Q: The target is a Streptomyces phosphopantetheine-binding protein: MGTAECLEVVLAAASEIFGTKVSAADNFFDLGGNSLVAVQLTAQLEEHLSKEVDNIDLLSAQNFEEFSMRLTE

The starting antibody Fv, numbered sequentially along each chain, is: VH: QVQLQESGPGLVKPSETLSVTCTVSGGSVSSGKYLWGWIRQPPGKGLEWIGSIFRGEFTFYNPSLKSRVTISVDTSKNQFSLKLSSVTAADTAVYYCARIEQYRSSPSSYIGTFDFQHWGQGTLVTVSS VL: DIQMTQSPSTLSASVGDSVTITCRASQSVRRGVAWYQQKPGKAPKLLIYKASNLMSGVPSRFSGSGSGTEFTLTISSLQPDDFATYYCQQNSKSLWTFGQGTKLEIK

In silico complex, binder last:
């Protein structure tokens, strides 16, 4: 899966969970992310991407673009 | 800069709960920039990471200890604590707290590393009858 | 989880020697390796992060290299202050592990 495709999946999942349009430059915590949202998002991404998603990669990313880049590495 | 100091019970009886507290000065335990971790070292042996906490909420535990470990934060005292239940003599060790730095090498590099930059001096906890 | 294996366990050397300590990861950790120095009764001190980046204040005779599964710490022109125990640590994922340590002793 390419980086651009991964980002599209991440933003779609995040937009659904946060209930608003999420952009590549948005930060998880700035949108109101918490531990429940983190579990929901990573679980949905693991299912869609068929791979493990480490919570620390989401929580430590400056924005969703950085997070998606970590997922493709 | 940041200073960390452990305080612990010195002696704990087998089957009881070991509790150590880290007092932080020069920084906030709820900072979004750092993780706060516990590492132990049995006398004469190597280092073992126990667990870490991020933003006072997100915990990461060594799988070998996960069932017995709780790490928590008291933001009013700027402290974070370790509880280890059901201890045995194998849990005798020097317990260290540390601040974990998140390094990003450049804006074009998204692979960060987590390094134990600031350590407390350690506190020995002995498990003995 | 990822096992980190250091070799040798003990290394004897003289002042002025150059030594190399190796660390092998059970699976790729890319460049997510740190090296620590520890002296008796003291907390470990971070020397090198991200395989090869020297921490501020660490003498240039310390160097690190490696990527993937094989990593080295090299200390050139050993000084008396360098006789200590050294640990590698992987930190490329959330479940961090240390190597078992290498004790560098004066010959």
């Amino acid at each position: 899966m390419g980086t651009a495709e991964c980002l599209e999946v991440v933003l779609a999942a995040a937009s659904e969970i946060f209930g608003t349009k999420v952009s590549a430059a948005d930060n998880f915590f700035d949108l109101g992310g918490n531990s429940l949202v983190a579990v929901q998002l990573t679980a949905q991404l693991e299912e869609h991407l068929s791979k493990e998603v480490d919570n620390i990669d989401l929580l430590s990313a400056q924005n969703f673009e950085e997070f998606s880049m970590r997922l493709t590495e | 800069q940041v200073q960390l100091q452990e305080s612990g019970p010195g002696l704990v009886k087998p089957s009881e709960t070991l509790s150590v507290t880290c007092t932080v000065s020069g920084g906030s335990v709820s900072s979004g920039k750092y993780l706060w971790g516990w590492i132990r070292q049995p006398p004469g042996k190597g280092l073992e990471w126990i667990g870490s906490i991020f933003r006072g909420e997100f915990t990461f535990y060594n799988p070998s200890l996960k069932s017995r470990v709780t790490i928590s934060v008291d933001t009013s005292k700027n402290q974070f604590s370790l509880k280890l239940s059901s201890v045995t003599a194998a849990d005798t060790a020097v317990y260290y707290c540390a601040r974990i730095e998140q390094y990003r090498s450049s804006p074009s590099s998204y692979i960060g590393t987590f390094d134990f930059q600031h350590w407390g001096q350690g506190t020995l906890v002995t498990v003995s009858s | 989880d990822i096992q980190m294996t250091q070799s040798p366990s003990t290394l004897s050397a003289s002042v002025g020697d150059s030594v190399t300590i190796t660390c092998r990861a059970s699976q790729s950790v890319r460049r997510g390796v740190a090296w620590y120095q520890q002296k008796p009764g003291k907390a470990p001190k971070l020397l090198i992060y991200k395989a090869s980046n020297l921490m501020s204040g660490v003498p240039s005779r310390f160097s690190g290299s490696g990527s993937g599964t094989e990593f080295t710490l090299t200390i050139s022109s050993l000084q008396p202050d360098d006789f200590a125990t050294y640990y590698c640590q992987q930190n490329s994922k959330s479940l961090w592990t240390f190597g078992q340590g290498t004790k560098l002793e004066i010959k």

How does it sit?

A: All structures and binding effects here are computed, not measured. Heavy L35, F54, R55, F58, F60 and F114 cover a largely nonpolar patch around target F29, I56 and L59. Heavy E57 hydrogen-bonds to target S35, and light S94 to target D54. Heavy R104 and light R30 form salt bridges with target E66 and E73, respectively.

Q: The first variant combines heavy L35R, R55L and G112P. The old residues touch target I56, F29 and, faintly, R70, respectively. Which way does predicted affinity shift?

A: Downward, and no reliable pose emerges. A charge beside nonpolar I56 or a proline constraining CDR-H3 could be costly, but the three mutations cannot be judged separately.

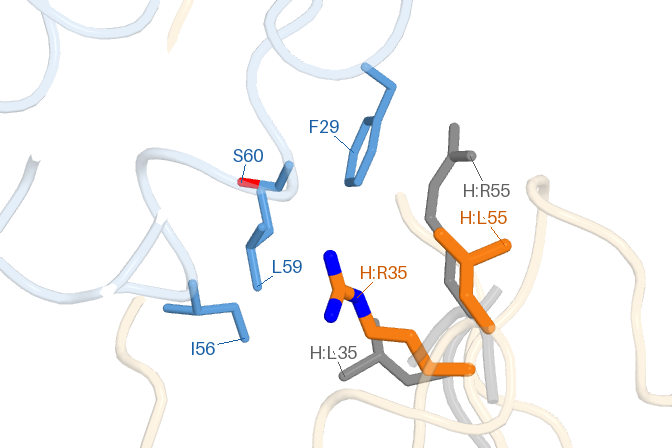
Heavy L35R and R55L near target F29, I56, L59 and S60, with old side chains gray, new ones orange and target residues blue. Dashes in these pictures mark polar contacts in a single prediction; some don't hold up in repeat predictions, and the text doesn't count them.

Q: Heavy F58 lies against target F29, N34, S35 and L59. Would predicted binding suffer with F58P?

A: Yes, and the pose becomes uncertain. Proline probably cannot cover the same surface as the aromatic ring, and it may also distort CDR-H2.

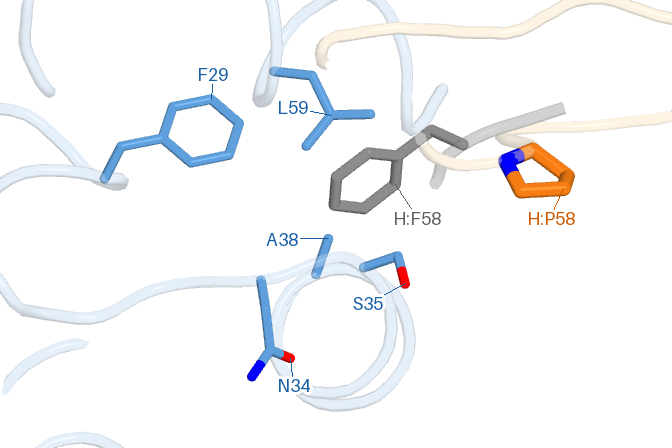
Heavy F58P near target F29, N34, S35, A38 and L59.

Q: Light S94 hydrogen-bonds to target D54 through both backbone and side chain, and touches I56. How would you categorise S94L?

A: As affinity-reducing in the prediction, with no dependable pose. Leucine has no hydroxyl to offer the aspartate, and its bulk may crowd the site.

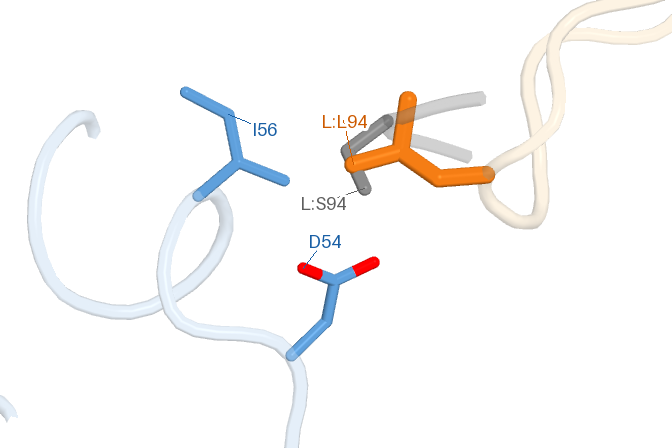
Light S94L beside target D54 and I56.

Q: If heavy F58V replaced that ring against target F29, N34, S35 and L59, would modelled binding get stronger?

A: No, it would weaken, leaving the pose unresolved. Valine lacks proline's backbone restriction yet also loses, suggesting that this position needs the size or flat face of phenylalanine.

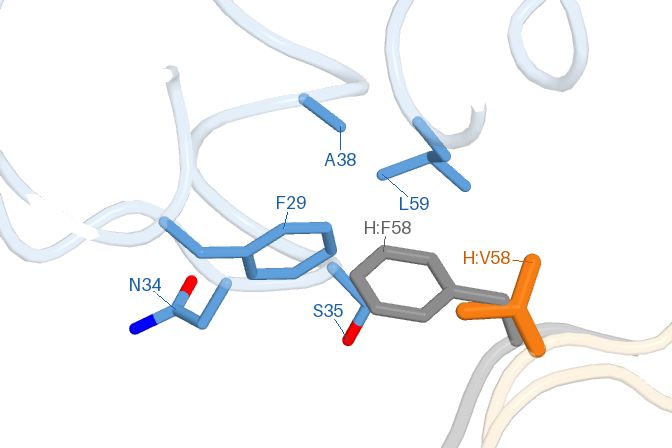
Heavy F58V near target F29, N34, S35, A38 and L59.

Q: Heavy I111 rests against target E73. In which direction is I111Q expected to move affinity?

A: Upward, so this variant becomes the incumbent. Heavy Q111 hydrogen-bonds to E73 through its backbone, and light W96 gains contact with target I56. A polar residue plausibly suits the acidic neighbour, though the new bond does not use the glutamine side chain.

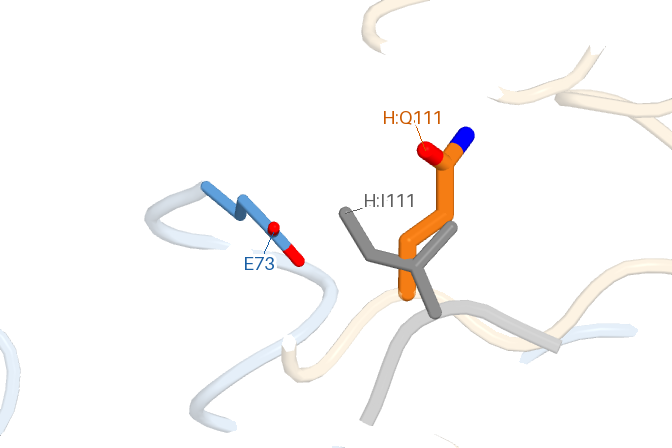
Heavy I111Q beside target E73.

Q: Heavy F60 touches target I56, heavy Q102 grazes S60, and light N91 has no stable contact. Would heavy F60G and Q102F with light N91R hurt predicted binding?

A: No, it would improve, and all three carry forward. The pose shifts: heavy F102 lies against target I56 and S60, while light R91 touches I56 and forms salt bridges with D54 and D57. Heavy F54 also reaches I56 and S60. Heavy G60 makes no lasting contact, heavy F114 leaves S60, and heavy E57 loses its bonds to S35. The new packing and charge pairing probably outweigh those losses, but no single mutation can take the credit.

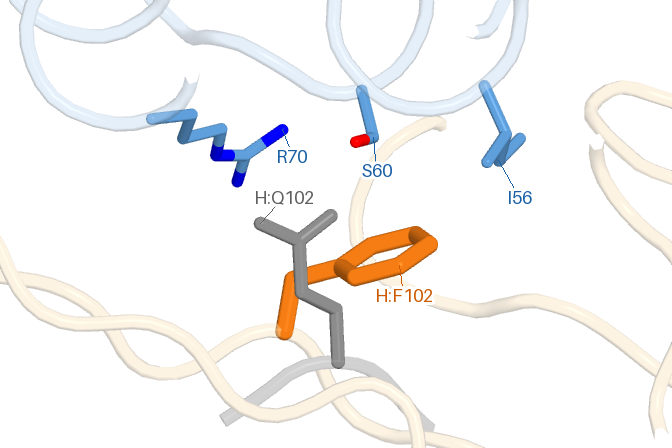
Heavy Q102F near target I56, S60 and R70.

Q: Heavy F102 now covers target I56 and S60, heavy Y110 touches E66 and M69, and light R30 sits near the like-charged K51. What category fits heavy F102L and Y110L with light R30S?

A: Strongly affinity-reducing, by prediction, and no trustworthy pose remains. Losing two aromatic rings may cost more than any relief of charge repulsion returns, though the individual effects are unknown.

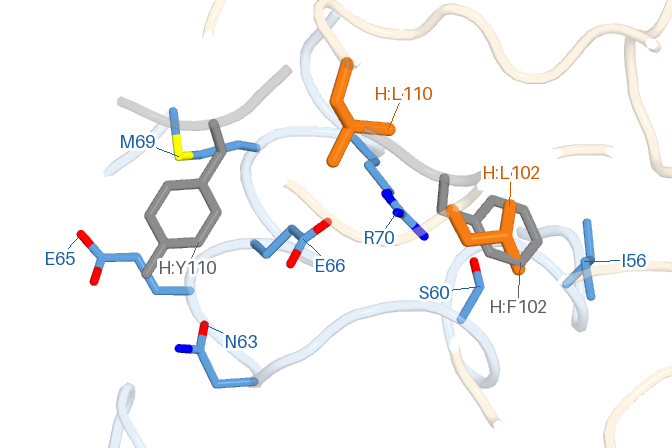
Heavy Y110L and F102L, laid onto the earlier design's pose, near target I56, S60, E66, M69 and R70.

Q: Heavy R55 touches target F29, heavy R104 skims Q62, and light S92 hydrogen-bonds to E52. Would heavy R55I and R104Q with light S92K strengthen computed binding?

A: No, it would weaken greatly, without a settled pose. Lysine near a glutamate looks attractive, but it may not fit where serine makes a short hydrogen bond. Either lost arginine could also be responsible.

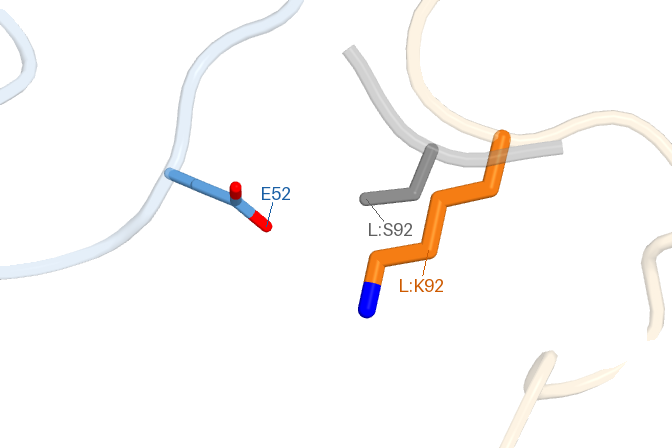
Light S92K beside target E52.

Q: Heavy F54 spans target F29, I56, L59 and S60, heavy Y110 touches E66 and M69, and light R31 forms salt bridges with E52 and D57. Where do heavy F54L and Y110R with light R31G send predicted affinity?

A: Down. Heavy R110 hydrogen-bonds to target T3 and T72, and light W96 touches I56, but heavy L54 keeps only L59 and S60, and light G31 loses the salt bridges. Heavy F102 also leaves I56 and S60 for target R70. The gains apparently cannot replace the central packing and charge pairs.

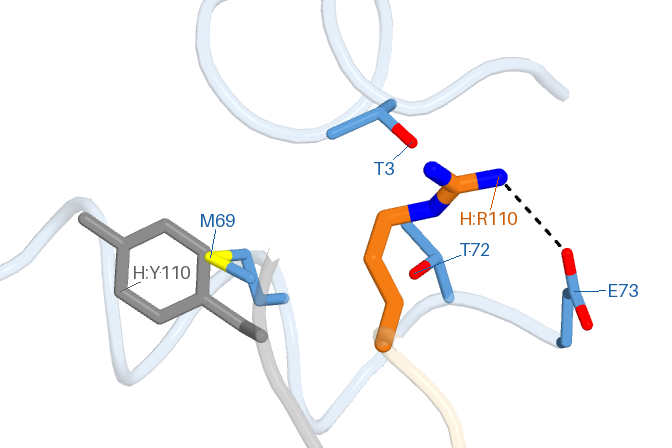
Heavy Y110R near target T3, M69, T72 and E73, with the old binder laid onto the new pose.

Q: With heavy F54 on that same patch and light R30 near target K51, would heavy F54Y plus light R30N harm modelled binding?

A: Yes. Heavy Y54 keeps target I56, L59 and S60 but loses F29, and light N30 has no stable contact. Heavy F102 again trades I56 and S60 for R70, and light R31 loses its salt bridge to D57. The added hydroxyl may unsettle the packing, or the arginine may matter despite its positive neighbour.

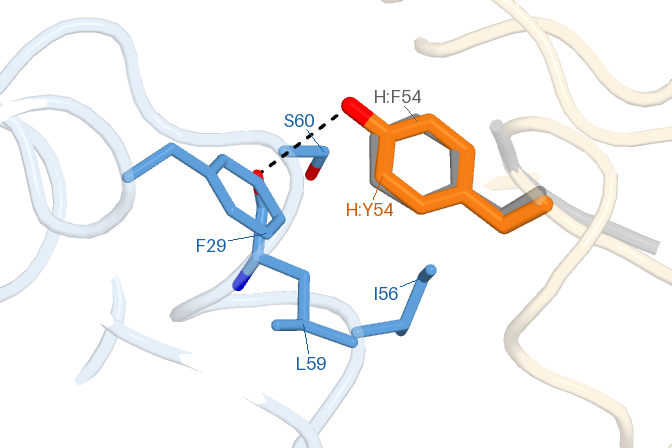
Heavy F54Y near target F29, I56, L59 and S60.

Q: Heavy G32 has no consistent contact, heavy F54 covers target F29, I56, L59 and S60, and light R30 neighbours K51. How do heavy G32M and F54L with light R30S classify?

A: As sharply affinity-reducing in the model. Heavy M32 reaches target F29, but heavy L54 holds only L59, light S30 makes no lasting contact, and heavy F102 swaps I56 and S60 for R70. Light K93 gains a salt bridge to target E46 but loses its backbone bond to E52. Each replacement of heavy F54 coincides with F102 leaving I56, hinting that the rings work together, although other mutations are always present.

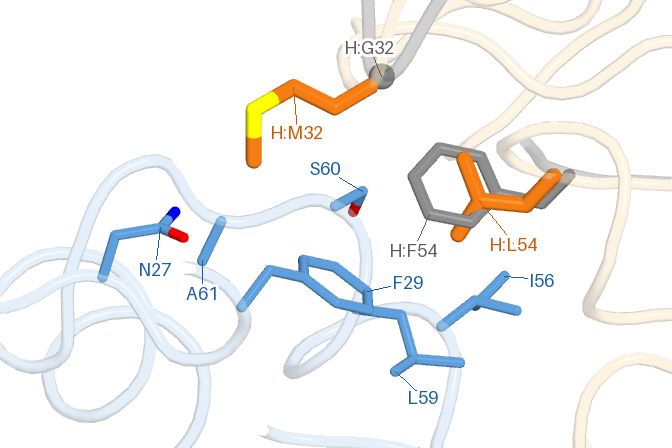
Heavy F54L and G32M near target F29, I56, L59 and S60.

Q: Light K93 touches target E52 and hydrogen-bonds through its backbone to E52 and D54. Is K93H expected to tighten binding?

A: Yes, and it joins the incumbent. Light H93 makes the same contacts, so they do not explain the gain. The backbone bonds evidently need no lysine here.

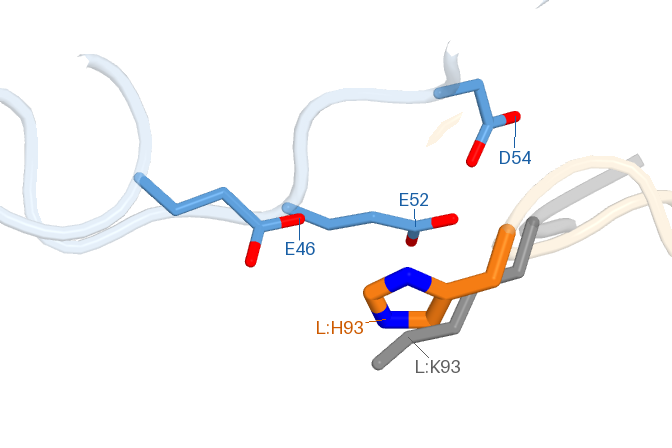
Light K93H near target E46, E52 and D54.

Q: Heavy S105 has no regular contact with the target. Which way does S105P push predicted affinity?

A: Steeply down, and the pose is no longer reliable. No direct contact accounts for this. Proline may force CDR-H3 into a shape that misplaces its contacting residues.

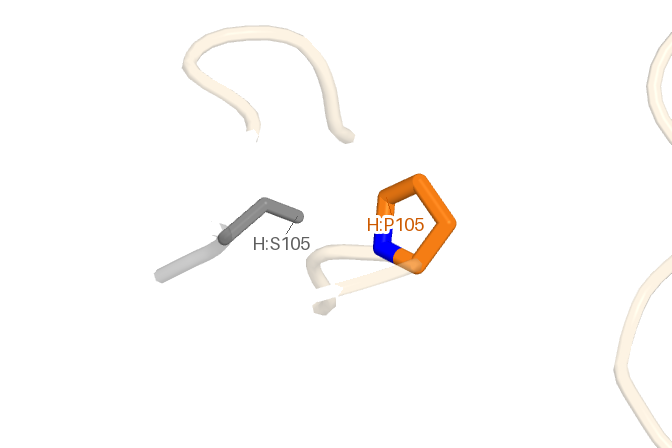
Heavy S105P, laid onto the earlier design's pose, with no target residue close enough to draw.

Q: Neither heavy G60 nor light V29 steadily touches the target. Would computed binding suffer with heavy G60F and light V29I?

A: No, it would improve, and both are kept. The restored heavy F60 meets target I56, while light I29 still makes no stable contact. Light R30 now rests against target K51, and heavy R104 loses a contact with E66. Fuller burial of I56 is a plausible reason, suggesting that the earlier glycine was merely tolerated, though light I29 could help indirectly.

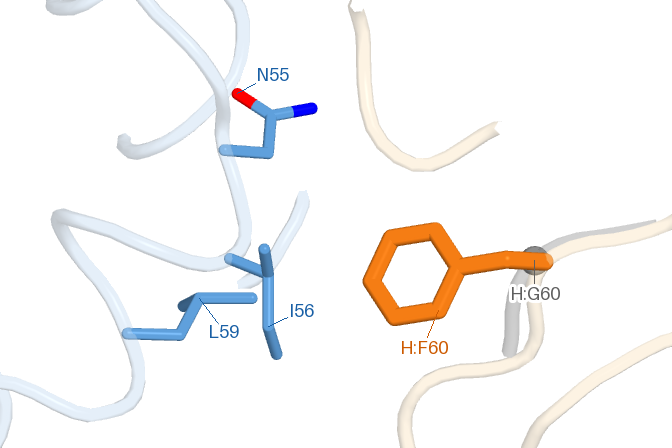
Heavy G60F near target N55, I56 and L59.

Q: Heavy Y110 by now has no persistent contact, and light K50 forms a salt bridge with target E73. How would you class heavy Y110L with light K50T?

A: As predicted to reduce affinity greatly. Heavy L110 touches target E66 and M69, but light T50 loses the salt bridge. Heavy F54 leaves target I56, heavy F102 gives up S60 and meets R70, and light R30 loses its bond to the R70 backbone. Smaller contacts gained by heavy Q111 and F114 seem not to compensate. The lost charge pair is a reasonable suspect, but is not isolated.

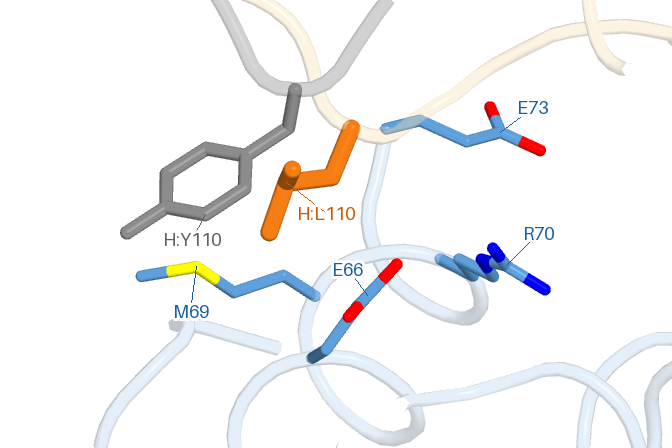
Heavy Y110L near target E66, M69, R70 and E73.

Q: Which design is best overall?

A: The incumbent carrying heavy Q102F and I111Q with light V29I, N91R and K93H, and with heavy F60 restored. It is predicted to bind far better than the start, with a confidently modelled interface: VH: QVQLQESGPGLVKPSETLSVTCTVSGGSVSSGKYLWGWIRQPPGKGLEWIGSIFRGEFTFYNPSLKSRVTISVDTSKNQFSLKLSSVTAADTAVYYCARIEFYRSSPSSYQGTFDFQHWGQGTLVTVSS VL: DIQMTQSPSTLSASVGDSVTITCRASQSIRRGVAWYQQKPGKAPKLLIYKASNLMSGVPSRFSGSGSGTEFTLTISSLQPDDFATYYCQQRSHSLWTFGQGTKLEIK

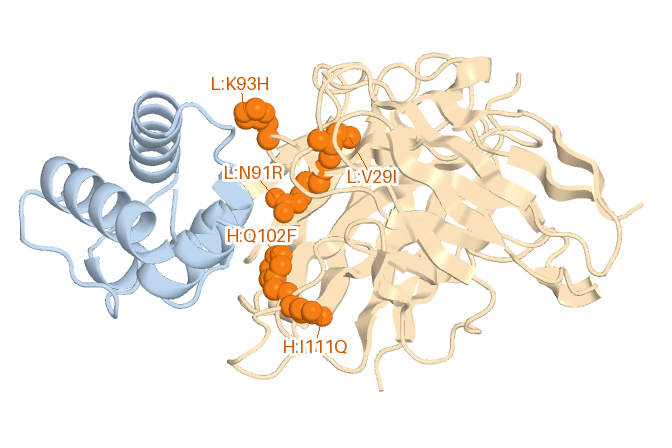
The final complex, with the target pale blue, the binder pale orange and side chains that differ from the start as orange spheres.

Q: What does this target want from a binder?

A: The predictions favor a largely aromatic cover over its nonpolar patch. Heavy L35, F54, F60, F102 and F114 surround target I56, heavy F54 and F58 share L59, and heavy R55 and F58 meet F29.

They also favor positive side chains facing the target's acids: light R31 at E52 and D57, light R91 at D54 and D57, and light K50 at E73. Light H93 and the small, polar S94 supply hydrogen bonds around target E46, E52 and D54. Light R30, despite neighbouring target K51, bonds to the backbone of E52, R70 and L71.

Single mutations argue against shrinking heavy F58, putting leucine at light S94 or placing proline at heavy S105. Combined variants caution, less certainly, against replacing heavy F54 or F102, or trading the light chain's positive charges for peripheral contacts.